Changing a nanobody against an Mrr domain protein

The target is a restriction endonuclease type IV Mrr domain-containing protein from Peronosporaceae.

Target sequence: MDDCADLAALLPPRQGSMRTPSSQKRVSTNREKGLAFEEQVVTLMQSLNCELRATQQSQDGGIDHQGSWTLPDLEVEVVTQCKNESKPVGVHYVREFHGVLSFFPPTTVGLFASASGYSLYAQRFFLRMSHPAILCSVDTESGRLTSVLLNDHAQTLLPKLTVGSLFMNQEHALVLTYGDKILG

Starting nanobody, numbered sequentially along the chain: EVQLVESGGGLVQPGGSLRLSCAASGFTFSTYVMAWFRQAPGKEREGVSGIHVVIGYGYYADSVKGRFTISSDNAKNTVYLQMNSLRPEDTAVYYCARVLGIYNMDRLEKKVKYWGKGTLVTVSS

The two are predicted to dock like this:
Amino acid sequence: MDDCADLAALLPPRQGSMRTPSSQKRVSTNREKGLAFEEQVVTLMQSLNCELRATQQSQDGGIDHQGSWTLPDLEVEVVTQCKNESKPVGVHYVREFHGVLSFFPPTTVGLFASASGYSLYAQRFFLRMSHPAILCSVDTESGRLTSVLLNDHAQTLLPKLTVGSLFMNQEHALVLTYGDKILG
Amino acid sequence: EVQLVESGGGLVQPGGSLRLSCAASGFTFSTYVMAWFRQAPGKEREGVSGIHVVIGYGYYADSVKGRFTISSDNAKNTVYLQMNSLRPEDTAVYYCARVLGIYNMDRLEKKVKYWGKGTLVTVSS
């Protein structure tokens, strides 16, 4: 009965129980995909020694997580926003994030995480932002970082943080280093 | 060897002012957060103010906001606490500290890497 999206759209809404050896895959809602991605970002950042907690039901004006990033010689507060969309994040999302960051001290780093990267205009605006911020991209299937960009303000707060790569499992993986230590 | 040396304490009347100094040595001042704590007799040590010395942003406990100002002179590796409109309840030993970071004023003591030896401030008629 649930063989394709077009046929599923023509059926009455009813699909509930999914532990039977049913052959159908349930299509996640946009809300479910968004929440799953937010949790992926928490898990990823925990592996980098950044402990994040979700904000209560997204009622805090565009902040998905808040927490602290503990590194060998410093600790910074981090606030996040995540977008799991099929298209690259546009400049309006980054501009909105900049507006939200204005309510935080200049010692708080904003982290924007995208499942699909960023438009060129979003990246250009980001580099000119007056608040410390990081743009990253996360592959939703592996949960790995695929890109990281720090603006000058974020680099000032995280002076030993750099982006590198490792060759492992016959592929290159993006890694973050802090001084001479690989994070994760 | 890391050293933090406080100075500028003393006896002052209510409503008066003092400026505390903390001279730091043995580490790169420009990459750390510095803070002032105080401990009154019979009370727990509490955070007073902190500063990110690179960007110059200061944090304050609610009890001292508007009266105390933290600043730094990175060329001298020195942090200052300007204390104005002093009250008898400001009487305490004041400690300079190097901290890992200022997330907020809560739990700041748990983030201290190095303590100074303290300087006494007495606010009394």

Every structure and outcome here reflects a computed view of the interface, and none comes from a laboratory measurement.

1. V54Y/Y103D makes predicted binding weaker than in the starting design, which remains the parent (the best design so far). Binder V54, in CDR2, only grazes target T156, while Y103, in CDR3, rests against target S68 and E77. The variant cannot be placed reliably on the target. An aspartate near target E77 may be repelled, or a tyrosine at 54 may be too bulky, but the two effects cannot be separated.

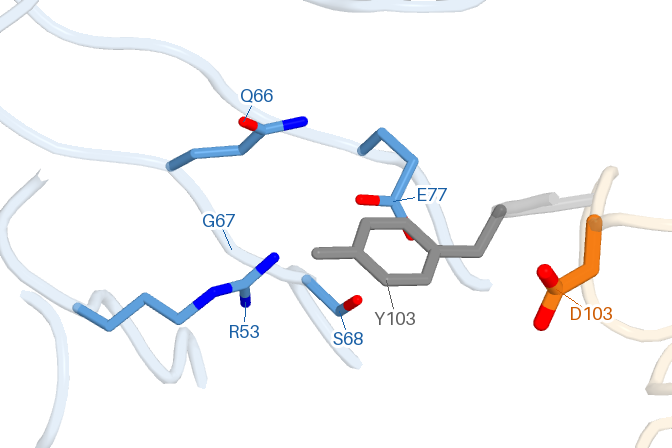
Y103D near target S68 and E77, with the old side chain in gray, the new one in orange and the target's residues in blue. These views use one predicted model apiece and draw its polar contacts as dashes; the description keeps to bonds found in a majority of the models.

2. H52F/Y103H is predicted to be advantageous, and both changes are carried forward. In CDR2, H52 touches target T107 and L157, whereas F52 touches target L74 and T107, and its nonpolar ring plausibly suits these leucine-rich surroundings. The smaller H103 trades the tyrosine's contacts with target S68 and E77 for one with E75. Nearby, target T107 gains a contact with binder Y57 and loses one with binder I55. Either change could account for the gain.

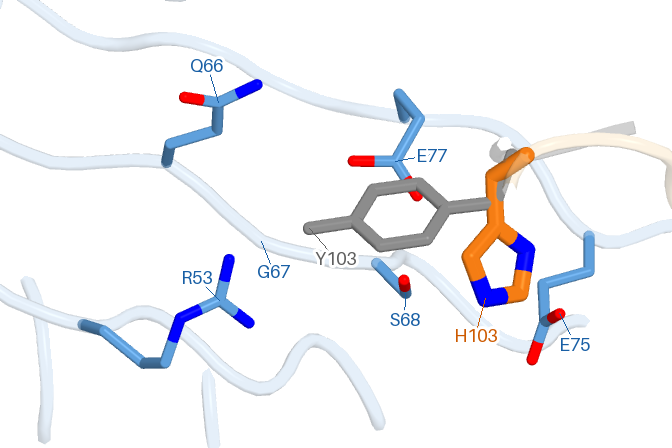
Y103H with target S68, E75 and E77.

3. With F29I/Y32R, both in CDR1, predicted binding is improved, and this variant becomes the parent. Y32 already lies against target D73, and R32 keeps that contact while adding a salt bridge. The charge pair is a likely source of the gain, even though it brings the arginine close to the positive target K160. Position 29 has no lasting target contact as either residue, although an indirect contribution is possible.

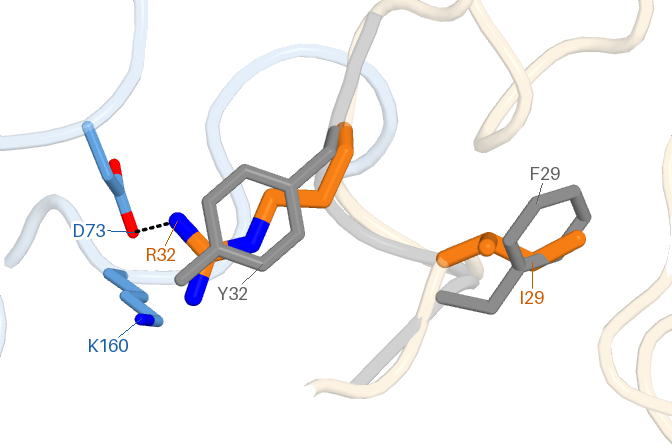
Y32R and F29I, shown with target D73 and K160.

4. Y59N/L100F/K111R leaves predicted binding much weaker, so the parent stays. All three changes fall on contact residues. Binder Y59 touches target P105 and hydrogen bonds to T107, L100 lies along target D73, L74 and E75 with a backbone-to-backbone hydrogen bond to E75, and K111 forms a salt bridge with that same glutamate. The variant has no dependable bound arrangement, so it is unclear which of these interactions suffers most.

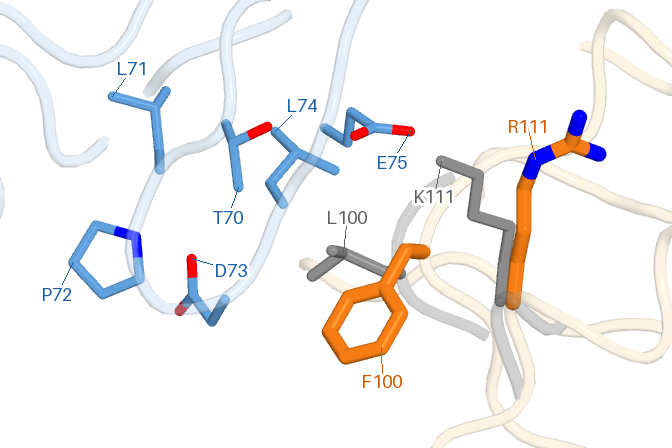
L100F and K111R laid onto the parent's pose, beside target residues T70 through E75.

5. L100I/G101L/K111R is predicted to be highly damaging and is dropped. Its position on the target is uncertain. In the parent, G101 just brushes target E75, next to the backbone hydrogen bond made by L100. Branching close to the backbone at 100, or losing glycine's flexibility at 101, could distort this stretch of CDR3. Arginine keeps the charge at 111 but might meet target E75 differently.

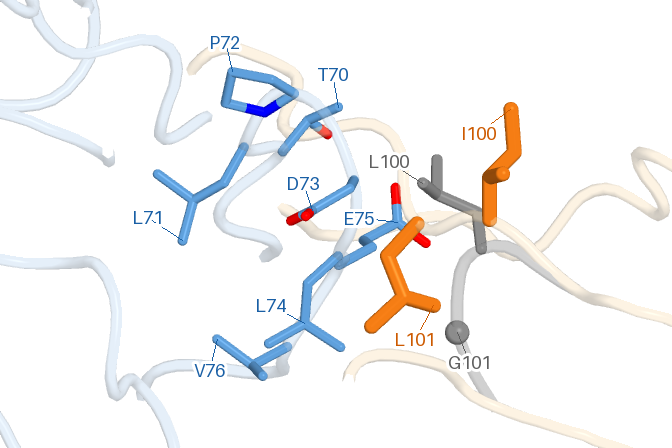
L100I and G101L overlaid on the parent's pose, along target T70 through V76.

6. For F52I/Y59R/L100F, predicted binding is greatly reduced, and the parent is kept. The variant removes the F52 ring from beside target L74 and T107, replaces the tyrosine that hydrogen bonds to target T107, and enlarges the side chain facing target D73, L74 and E75. No convincing complex emerges. With CDR2 and CDR3 altered together, the loss cannot be assigned to one position.

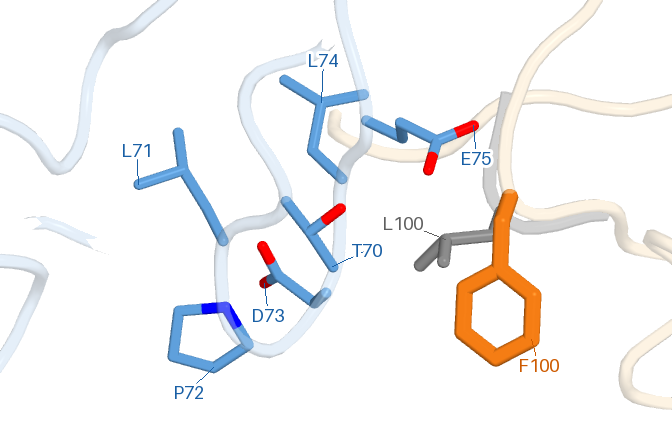
L100F placed on the parent's pose, with target D73, L74 and E75 nearby.

7. I55R/H103Y gives far weaker predicted binding and is set aside, with no clear binding mode. In the parent, I55 sits against target P106 and L157, and H103 now touches target E77. Tyrosine at 103 is compatible with a bound structure in the starting design, so suspicion falls more on placing a charged arginine against two nonpolar residues. Neither change is tested alone, however.

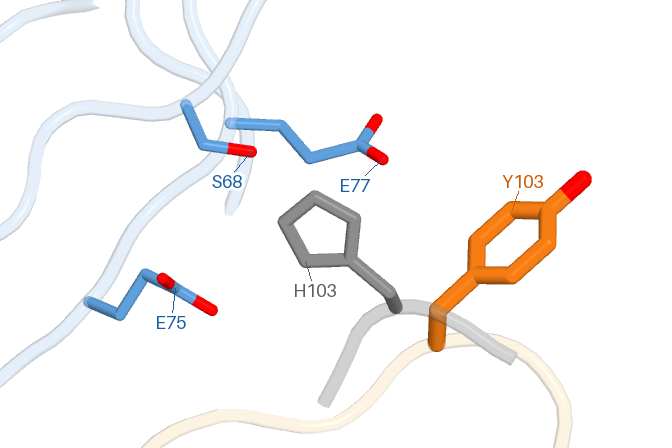
H103Y on the parent's pose, near target S68, E75 and E77.

8. G56D on its own makes predicted binding stronger and joins the parent. Neither glycine nor aspartate at this CDR2 position holds a steady contact with the target, so the contacts do not explain the gain. One possibility is that replacing a flexible glycine steadies the loop between binder I55 and Y57.

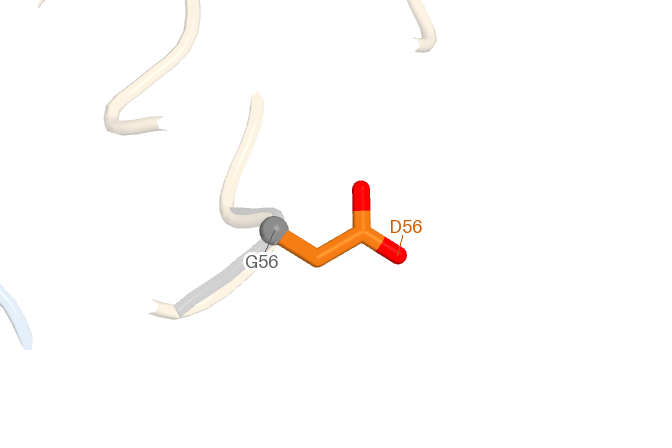
G56D, with no target residue close enough to be drawn.

9. Predicted binding falls sharply with F52I/Y57L, and neither change is kept. In the current parent, F52 contacts target L74, T107 and L157, while Y57 covers target P105, P106 and T107. Aromatic rings often stack well against proline, and two smaller, branched side chains may be unable to supply the same broad surface. The variant's placement is too uncertain to reveal any new contacts.

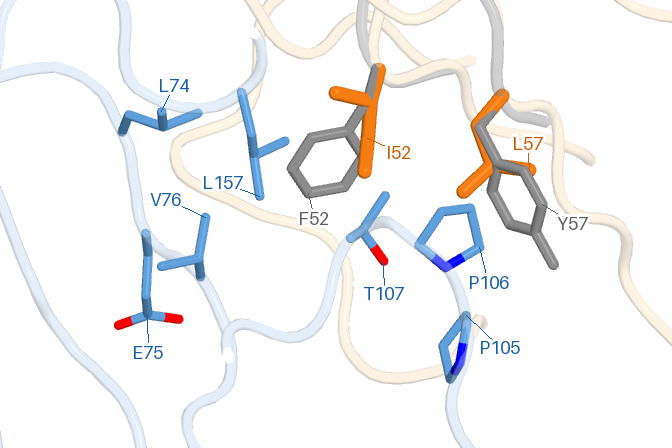
F52I and Y57L laid onto the parent's pose, with target L74, P105, P106, T107 and L157.

10. T31Y/F52L/L100E is predicted to be severely damaging, leaving the parent in place. Binder T31 has only a glancing contact with target P159, but F52 and L100 are central to the interface. Glutamate at 100 would put a negative charge beside target D73 and E75, and leucine at 52 gives up the ring next to target L74. Either could help explain why the variant finds no well-defined position.

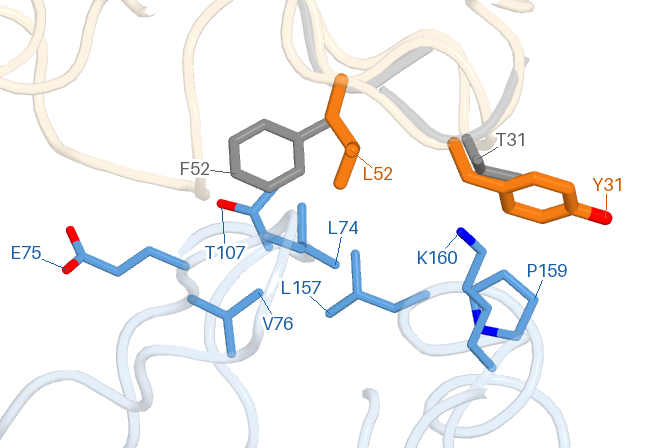
F52L and T31Y overlaid on the parent's pose, near target L74, T107, L157 and P159.

11. With Y59L alone, predicted binding is reduced, so the tyrosine stays. Y59 leans on target P105 and T107 and hydrogen bonds to the latter, whereas L59 makes no persistent contact with the target. Leucine is shorter and has no side-chain group for hydrogen bonding, which suggests that tyrosine's reach, its hydroxyl or both are useful here.

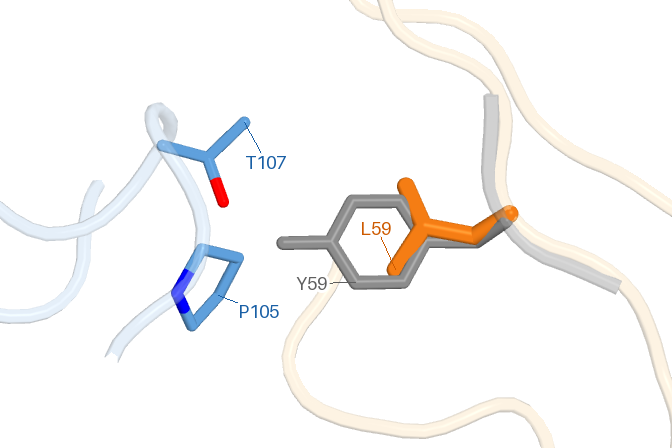
Y59L beside target P105 and T107.

12. F52L/I55E/Y59F weakens predicted binding greatly and is discarded. The variant has no trustworthy bound structure, and each change carries a plausible cost. Position 52 loses its ring, position 55 brings a charge to the nonpolar target P106 and L157, and position 59 loses the hydroxyl that probably makes its hydrogen bond to target T107.

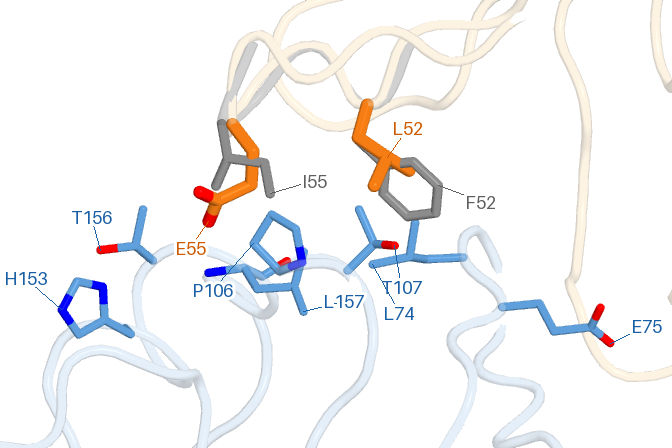
F52L and I55E on the parent's pose, with target L74, P106, T107 and L157.

13. For F52V/Y59F, predicted binding is much weaker, and the parent is retained. This time binder I55 is intact, yet the nanobody still cannot be positioned with confidence. Valine may be too small to span target L74, T107 and L157 as F52 does. Because Y59F comes with it, the cost of removing only the tyrosine hydroxyl remains unknown.

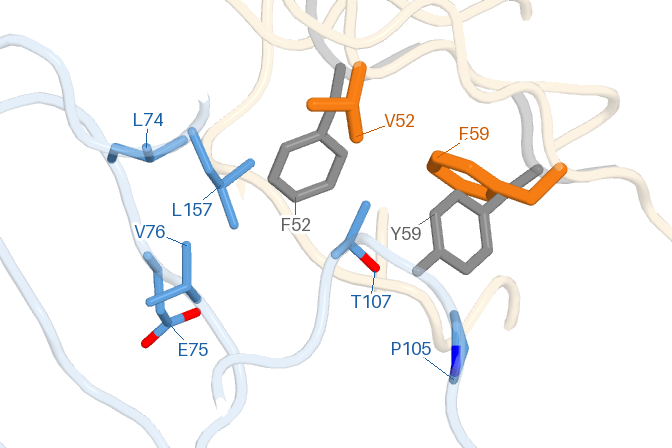
F52V and Y59F with target L74, P105, T107 and L157.

14. The single change F52N is predicted to be very damaging and is not adopted. The parent's contacts from F52 to target L74, T107 and L157 give way to an uncertain complex. A small polar amide is probably a poor substitute for a large ring on this mostly nonpolar patch, though this variant cannot distinguish size from polarity.

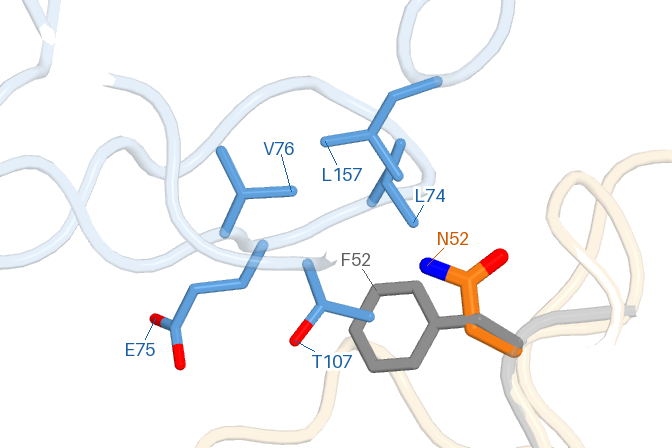
F52N placed on the parent's pose, among target L74, T107 and L157.

15. F52L by itself reduces predicted binding drastically, so F52 stays. Leucine is hydrophobic, yet it yields no reliable fit against target L74, T107 and L157. Histidine and phenylalanine both support a bound structure, which points to a need for a flat aromatic ring. This change could also be enough to explain the losses in variants 10 and 12, so those say little about their other changes.

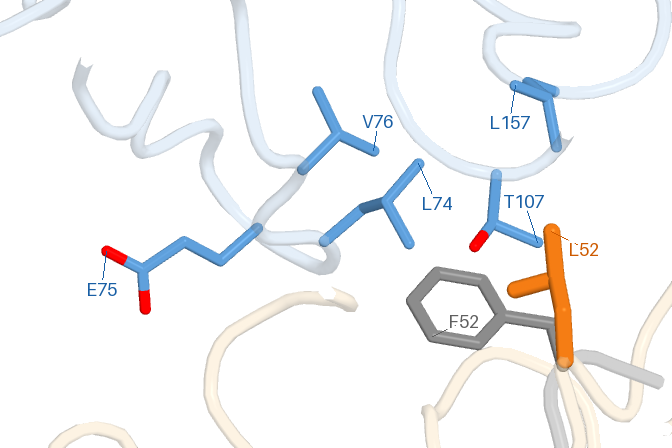
F52L next to target L74, T107 and L157.

16. With R32F/F52L/L100W, predicted binding is far weaker, and the parent carries on. Phenylalanine at 32 cannot form the salt bridge to target D73, and tryptophan at 100 may crowd target D73, L74 and E75. No settled complex is available to check this. Since F52L causes a large loss alone, the other two changes cannot be judged separately.

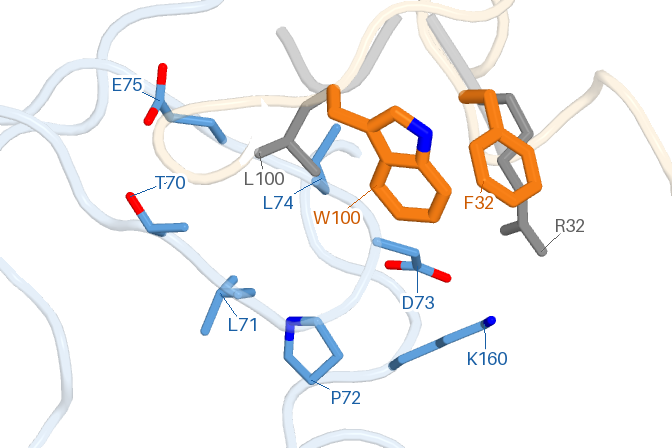
L100W and R32F laid onto the parent's pose, with target D73, L74, E75 and K160.

17. V54I/G58A/R107N is predicted to be advantageous, and all three changes are kept. V54 touches target L157 in the parent, and the slightly longer I54 reaches target P159 as well. Binder positions 58 and 107 have no consistent target contact before or after. The added nonpolar contact is the most visible explanation, but indirect effects from the other changes may contribute.

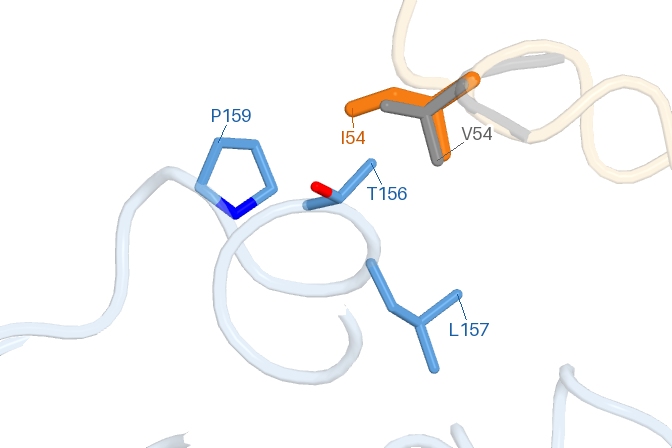
V54I with target T156, L157 and P159.

Variant 17 is the best design overall, carrying F29I/Y32R/H52F/V54I/G56D/G58A/Y103H/R107N relative to the start. Its predicted binding is much stronger than that of the starting nanobody, and its interface is modelled with confidence.

Final sequence: EVQLVESGGGLVQPGGSLRLSCAASGFTISTRVMAWFRQAPGKEREGVSGIFVIIDYAYYADSVKGRFTISSDNAKNTVYLQMNSLRPEDTAVYYCARVLGIHNMDNLEKKVKYWGKGTLVTVSS

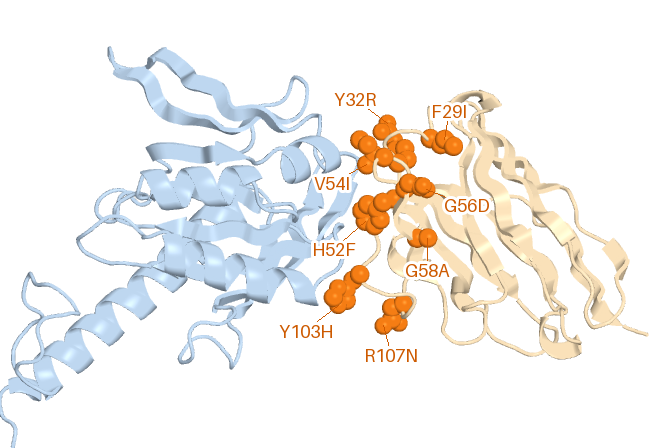
The whole final complex, with the target in pale blue, the binder in pale orange and the side chains that differ from the start as orange spheres.

The predictions favor a binder that covers the target's largely nonpolar patch with aromatic and aliphatic side chains from CDR2. The clearest preference is for a ring at 52, where phenylalanine meets target L74 and T107. Tyrosine at 59 supplies a hydrogen bond to target T107 and does better than leucine. Y57 against target P105, P106 and T107, I55 against target P106, T107 and L157, and I54 against target L157 and P159 complete this surface, although none is tested alone. Aspartate is favored over glycine at 56 despite making no steady contact.

Along the target's acidic stretch, the favored design offers positive or hydrogen-bonding partners: R32 for target D73, K111 for target E75 and H103 for target E77. L100 lies along the same stretch and pairs its backbone with that of target E75.

The predictions argue most directly against leucine or asparagine at 52 and leucine at 59. Charges at 55, leucine at 57, aspartate at 103 and replacements of L100, G101 or K111 also call for caution, but they appear only alongside other changes in variants with weaker predicted binding.